Side-chain edits in a minibinder against the ribonuclease P protein

The target is the protein component of ribonuclease P from Bacteroidota: MSFTLGKEEKLKSKKLIEQLFIQGKRVKLYPFQVIYSEIDHDGDFPIKFAVSVPKRNVKMAVKRIRIKRVIREIYRLNKHKISENIHKKYMCMFIFMGKEELDYATMEISYLKLIDKFLTKIKNDEE

The starting design is a 74-residue minibinder: EDLEDAFMRYLSLDPEEVSAEEMERARRELLSFLRSLAAAGRGEVTVEIEEVKEDGRGVEIVSWSANELIRIFQ

The site combines hydrophobic target residues, including Ile17, Phe21 and Ile35, with basic ones such as Lys14, Arg26, Lys28 and Lys55. The binder meets it with its first and third helices, a loop and two strands. Every complex here is a computed model, and every outcome is a prediction rather than a measurement. Each trial edits the current lead, the best design so far, and only an improvement replaces it.

In trial 1, the Pro15→Trp and Gly56→Tyr variant is predicted to lose a great deal of affinity. Binder Pro15 rests against target Arg26 and Gly56 has no steady partner, but the variant cannot be placed reliably. Proline and glycine often support particular loop shapes, so either replacement may disturb the backbone.

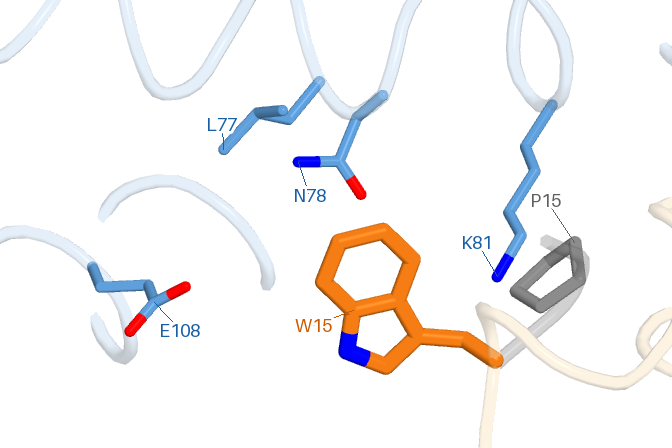
Pro15→Trp near target Leu77, Asn78, Lys81 and Glu108, with the old binder laid onto the new pose, the old side chain gray, the new one orange and target residues blue. Throughout, dashed lines are the polar contacts of just the one model drawn; the text counts only contacts that most of the models share.

In trial 2, with Asp14→Ile and Phe73→Arg, predicted recognition of the target is far poorer. Binder Asp14 lies against target Arg26 beforehand, and binder Phe73 grazes target Phe21. No dependable pose remains. A charge near that aromatic ring may be costly, though the loop edit could also be responsible.

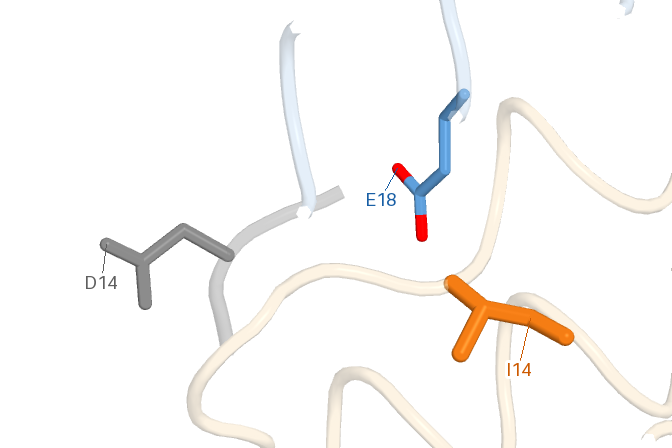
Asp14→Ile near target Glu18, with the old binder laid onto the new pose.

Trial 3, Glu4→Ile with Val59→Lys, is expected to show weaker binding than the current lead. Binder Glu4 contacts target Pro54 and Lys55 and hydrogen-bonds to the latter's backbone. Isoleucine's side chain cannot make that bond and meets target Arg56 instead. Binder position 59 loses its light touch on target Lys68, perhaps through charge repulsion.

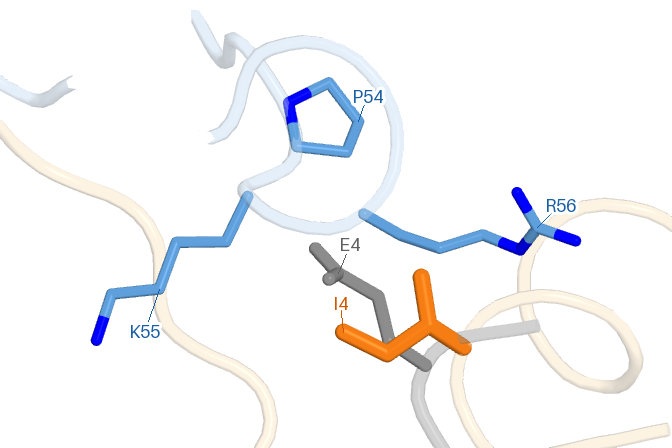
Glu4→Ile with target Pro54, Lys55 and Arg56.

In trial 4, Phe7→Leu and Ser12→Thr render the modelled binder stickier. Leucine preserves the packing against target Phe21. Binder position 12 trades a backbone hydrogen bond with target Lys28 for contact with target Ile95 and Met97, plausibly through threonine's extra methyl group. Binder Tyr10 and Phe73 also engage target Arg26 and Phe21, respectively. Both edits carry forward, their separate contributions unknown.

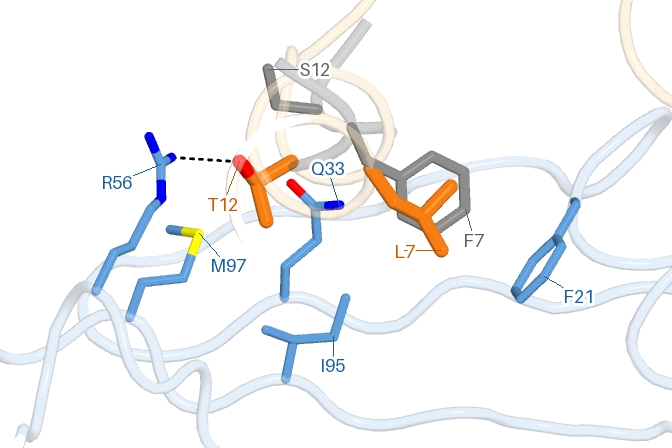
Ser12→Thr and Phe7→Leu with target Phe21, Gln33, Ile95 and Met97.

In trial 5, Asp14→Thr and Trp64→Phe make predicted binding stronger. Binder position 14 keeps target Lys28 and adds Arg26. Binder Phe64 covers target Lys14, Ile17, Glu18 and Phe21 as tryptophan does, but lacks its hydrogen bond to Glu18, which therefore seems dispensable. Binder Glu16 gains a salt bridge with target Lys117. Both edits join the current lead.

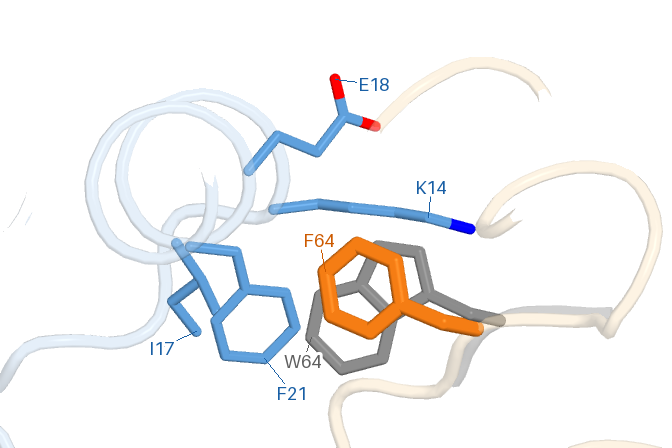
Trp64→Phe with target Lys14, Ile17, Glu18 and Phe21.

In trial 6, Ser63→Tyr is predicted to leave a poorer binder than the current lead. Both residues make the same backbone hydrogen bond to target Lys14, and the ring adds no packing. Binder Glu68 now sits near the like-charged target Glu18, a possible cost, but the contacts offer no firm explanation.

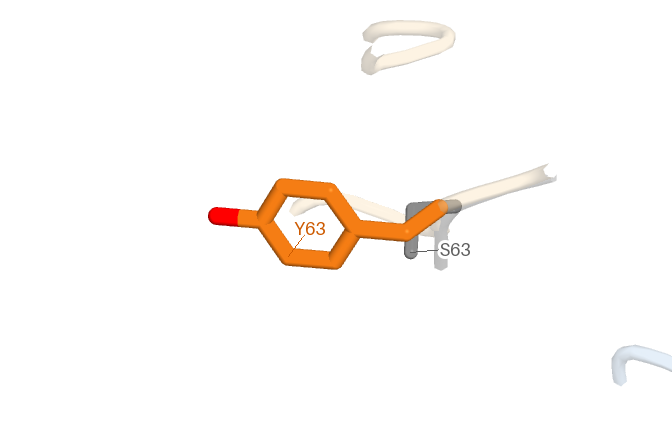
Ser63→Tyr, with no target residue close enough to draw.

In trial 7, the Met23→Trp and Val62→Trp variant loses computed affinity. Binder Trp23 makes fuller contact with target Arg26 than methionine does. However, binder Val62 fits against target Lys12, Lys14 and Ile17, and tryptophan retains only Ile17. The large ring may fit poorly here, despite new contacts along the neighboring binder strand.

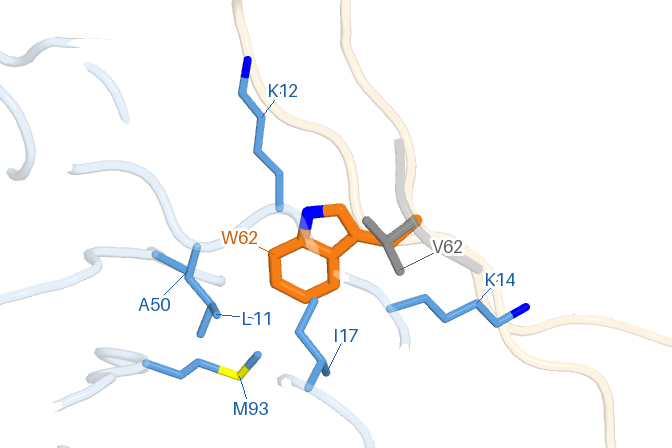
Val62→Trp with target Lys12, Lys14, Ile17 and Met93.

In trial 8, with Lys53→Met and Leu69→Arg, predicted recognition is much poorer. In the current lead, binder Lys53 only brushes target Lys10, while binder Leu69 sits against target Phe21. The variant has no trustworthy pose. Putting a charge into that hydrophobic contact is a likely cause, although the edits are not tested separately.

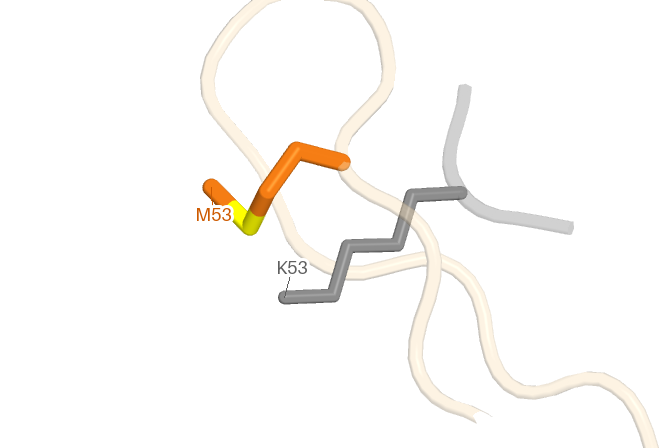
Lys53→Met, with the old binder laid onto the new pose and no target residue in drawing range.

Trial 9, Thr12→Ile with Glu54→Lys, is expected to bind on par with the current lead. Binder Ile12 keeps the backbone hydrogen bond to target Lys28 and the contact with target Met97, suggesting that threonine's hydroxyl is not essential. Binder position 54 gives up only a marginal contact with target Lys10.

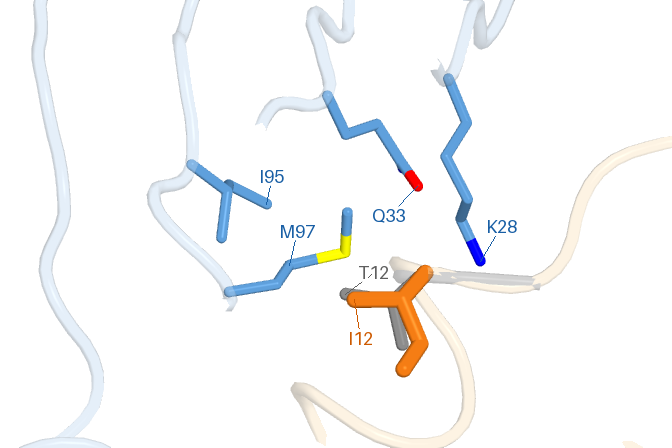
Thr12→Ile with target Lys28, Gln33, Ile95 and Met97.

In trial 10, Ile72→Leu renders the modelled binder no more or less sticky. Both isomers lie against target Glu18, Phe21 and Ile22. This surface appears to accept a hydrophobic side chain of this size wherever it branches, and isoleucine stays.

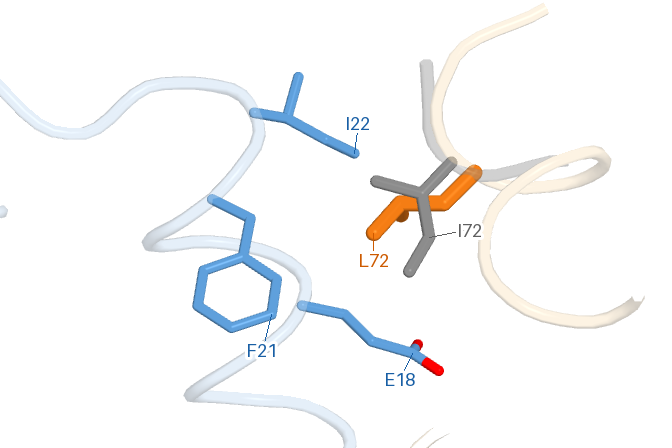
Ile72→Leu with target Glu18, Phe21 and Ile22.

In trial 11, Leu7→Asp and Glu50→His make predicted binding far weaker. Beforehand, binder Leu7 presses on target Phe21, and binder Glu50 skims target Val51 and Arg72. Afterward, the placement is too uncertain to read. Burying aspartate against a nonpolar ring would strip water from its charge without compensation, a plausible but unisolated cause.

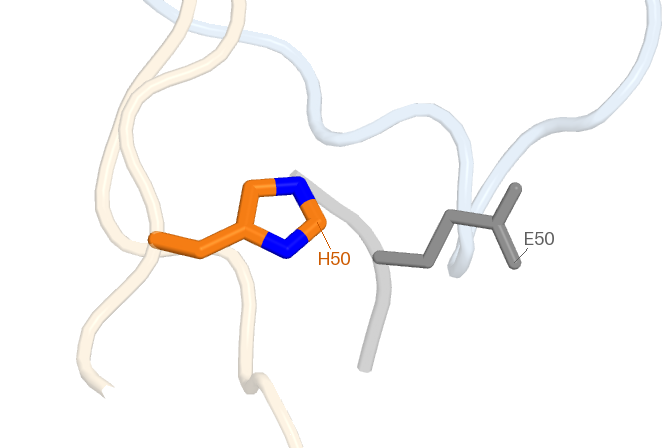
Glu50→His, with the old binder laid onto the new pose and no target residue in drawing range.

In trial 12, Met8→Phe and Thr12→Ser are predicted to leave binding about unchanged. Binder Phe8 keeps target Pro54 and also reaches Ser52 and Ile95. Binder Ser12 retains the backbone bond to target Lys28 but loses target Met97. A packing gain may offset a loss, or both may be minor.

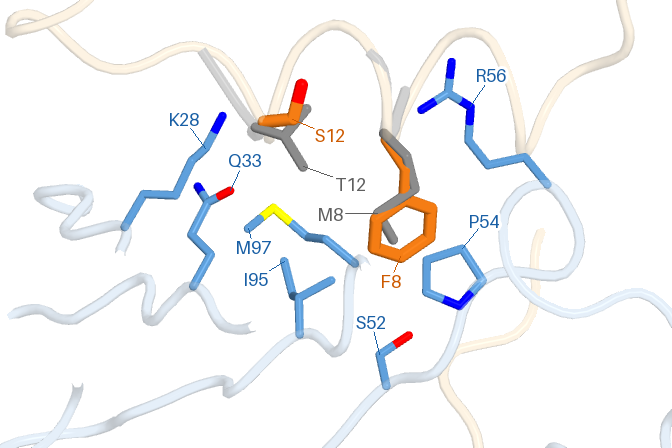
Thr12→Ser and Met8→Phe with target Lys28, Ser52, Pro54, Ile95 and Met97.

In trial 13, the Leu11→Ser and Glu54→Tyr variant roughly keeps its predicted affinity. Serine gives up leucine's packing against target Phe21 and Ile35, while retaining a backbone bond to target Arg26. Binder position 54, previously just touching target Lys10, now lies against target Phe45, Pro46 and Lys79. The pose shifts, and the new contacts may compensate for the lost ones, so this does not show that binder Leu11 is dispensable.

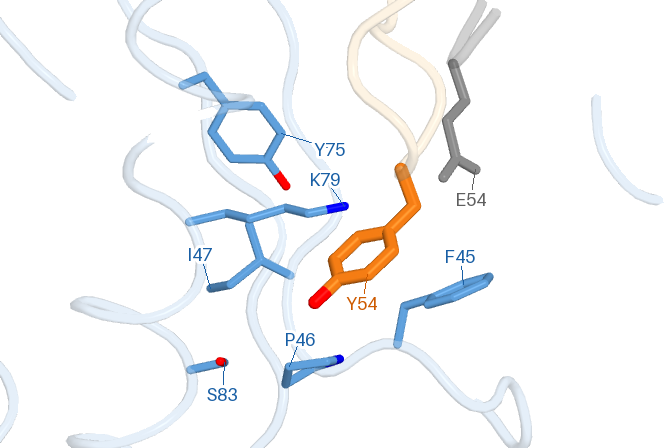
Glu54→Tyr near target Phe45, Pro46 and Lys79, with the old binder laid onto the new pose.

In trial 14, with Glu16→Arg and Phe64→Arg, computed recognition falls far below that of the current lead. The first edit reverses a charge paired with target Lys117. The second replaces the ring lying across target Lys14, Ile17, Glu18 and Phe21. No reliable complex emerges, and either arginine could be unwelcome beside a target lysine.

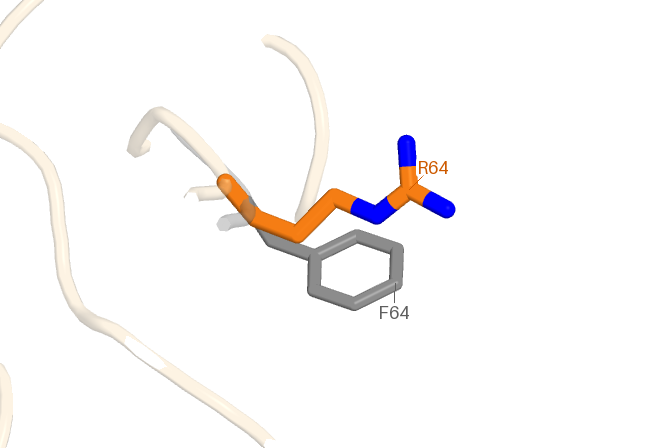
Phe64→Arg, with the old binder laid onto the new pose and no target residue in drawing range.

Trial 15, Glu51→Leu, is expected to show stronger binding than the current lead. Glutamate scarcely reaches target Arg72, whereas leucine settles against target Ala50 and Met91. The neighboring binder Glu50 gains a backbone-to-backbone hydrogen bond with target Val51. A nonpolar side chain probably suits this patch and helps the binder and target strands pair. This edit acts alone, and it carries forward.

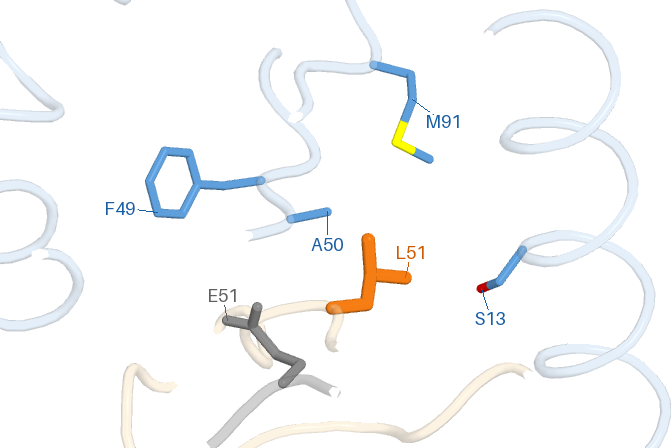
Glu51→Leu near target Ser13, Phe49, Ala50 and Met91, with the old binder laid onto the new pose.

In trial 16, Asp5→Tyr and Glu68→Ala leave the modelled binder about as sticky as before. Tyrosine leans on target Arg56, which aspartate only grazes, while alanine removes a salt bridge with target Lys14. Salt bridges often contribute little where water competes for the charges, though the new packing could also mask a loss.

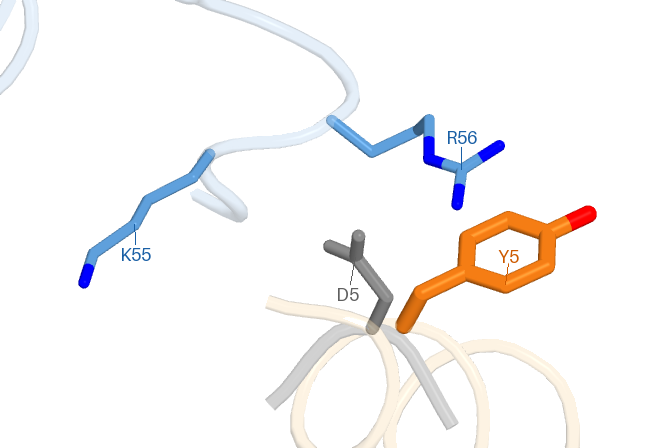
Asp5→Tyr with target Lys55 and Arg56.

In trial 17, Glu17→Tyr and Leu51→Met make little difference to predicted binding. Binder Tyr17 stays against target Lys28 but lacks glutamate's salt bridge. Binder Met51 keeps target Ala50 and Met91 and extends to target Ser13 and Ile17, consistent with a patch that accepts more than one nonpolar side chain.

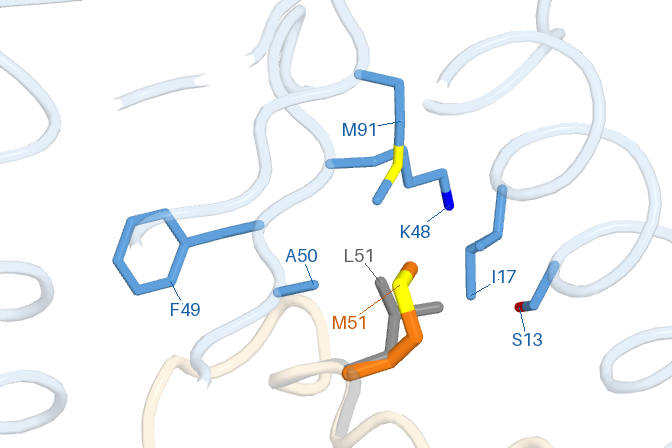
Leu51→Met with target Ser13, Ile17, Ala50 and Met91.

In trial 18, Asp5→Tyr and Val62→Ile are predicted to leave the binder level with the current lead. Tyrosine again meets target Arg56. Isoleucine keeps valine's contacts with target Lys14 and Ile17 and adds target Lys10. Extra contacts need not bring a better prediction.

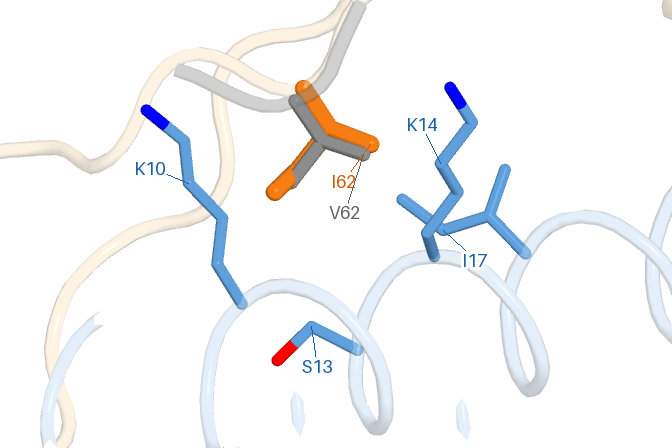
Val62→Ile with target Lys10, Ser13, Lys14 and Ile17.

In trial 19, the Met23→Arg and Glu60→Asp variant keeps about the same computed affinity. Arginine brings a like charge near target Arg26, which methionine hardly touches. The shorter aspartate loses faint contacts with target Glu9, Lys10 and Ser13. Both binder positions seem peripheral, which may explain the tolerance.

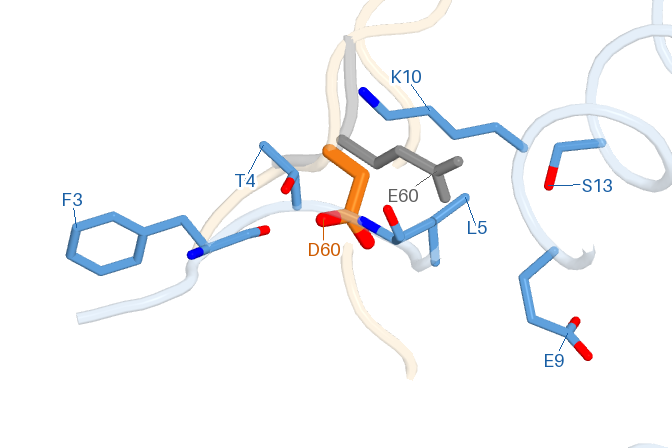
Glu60→Asp with target Glu9, Lys10 and Ser13.

The best design overall comes from trial 15. It carries Phe7→Leu, Ser12→Thr, Asp14→Thr, Glu51→Leu and Trp64→Phe, has a confidently modelled interface, and is predicted to bind far better than the starting design.

Its sequence is: EDLEDALMRYLTLTPEEVSAEEMERARRELLSFLRSLAAAGRGEVTVEIELVKEDGRGVEIVSFSANELIRIFQ

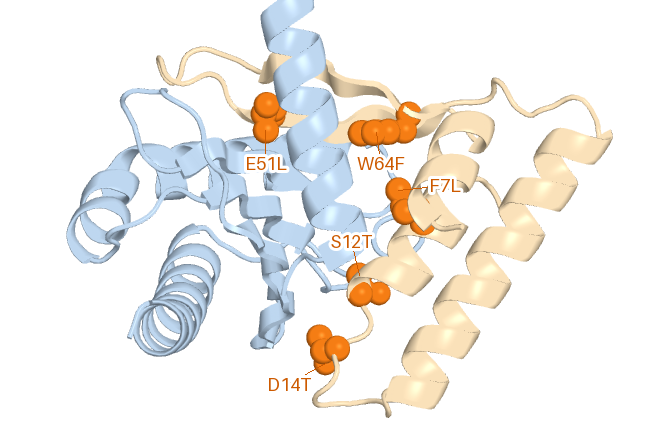
The whole final complex, with the target pale blue, the binder pale orange and side chains that differ from the start as orange spheres.

The predictions favor a hydrophobic cluster around target Phe21, supplied by binder Leu7, Leu11, Ile49, Phe64, Leu69, Ile72 and Phe73. Leucine suffices at position 7 and phenylalanine at 64, and position 72 accepts either leucine or isoleucine. They also favor leucine or methionine at binder position 51, facing target Ala50 and Met91, between backbone bonds that pair binder Glu50 and Val52 with the target strand. Binder position 62 suits valine or isoleucine, and position 12 reaches target Met97 with threonine or isoleucine.

Around this core, binder Glu16, Glu17, Glu50 and Glu68 pair with target lysines, although the bridges from positions 17 and 68 can be traded away in paired edits. Binder Glu4 adds a hydrogen bond to the target backbone.

The predictions weigh most heavily against variants with a charge in the hydrophobic cluster, at binder position 7, 64, 69 or 73, and against large aromatics replacing the loop residues Pro15 and Gly56. Tryptophan at binder position 62 also looks unfavorable. All of these warnings are inferred from paired edits, whereas tyrosine at binder position 63 lowers predicted binding on its own.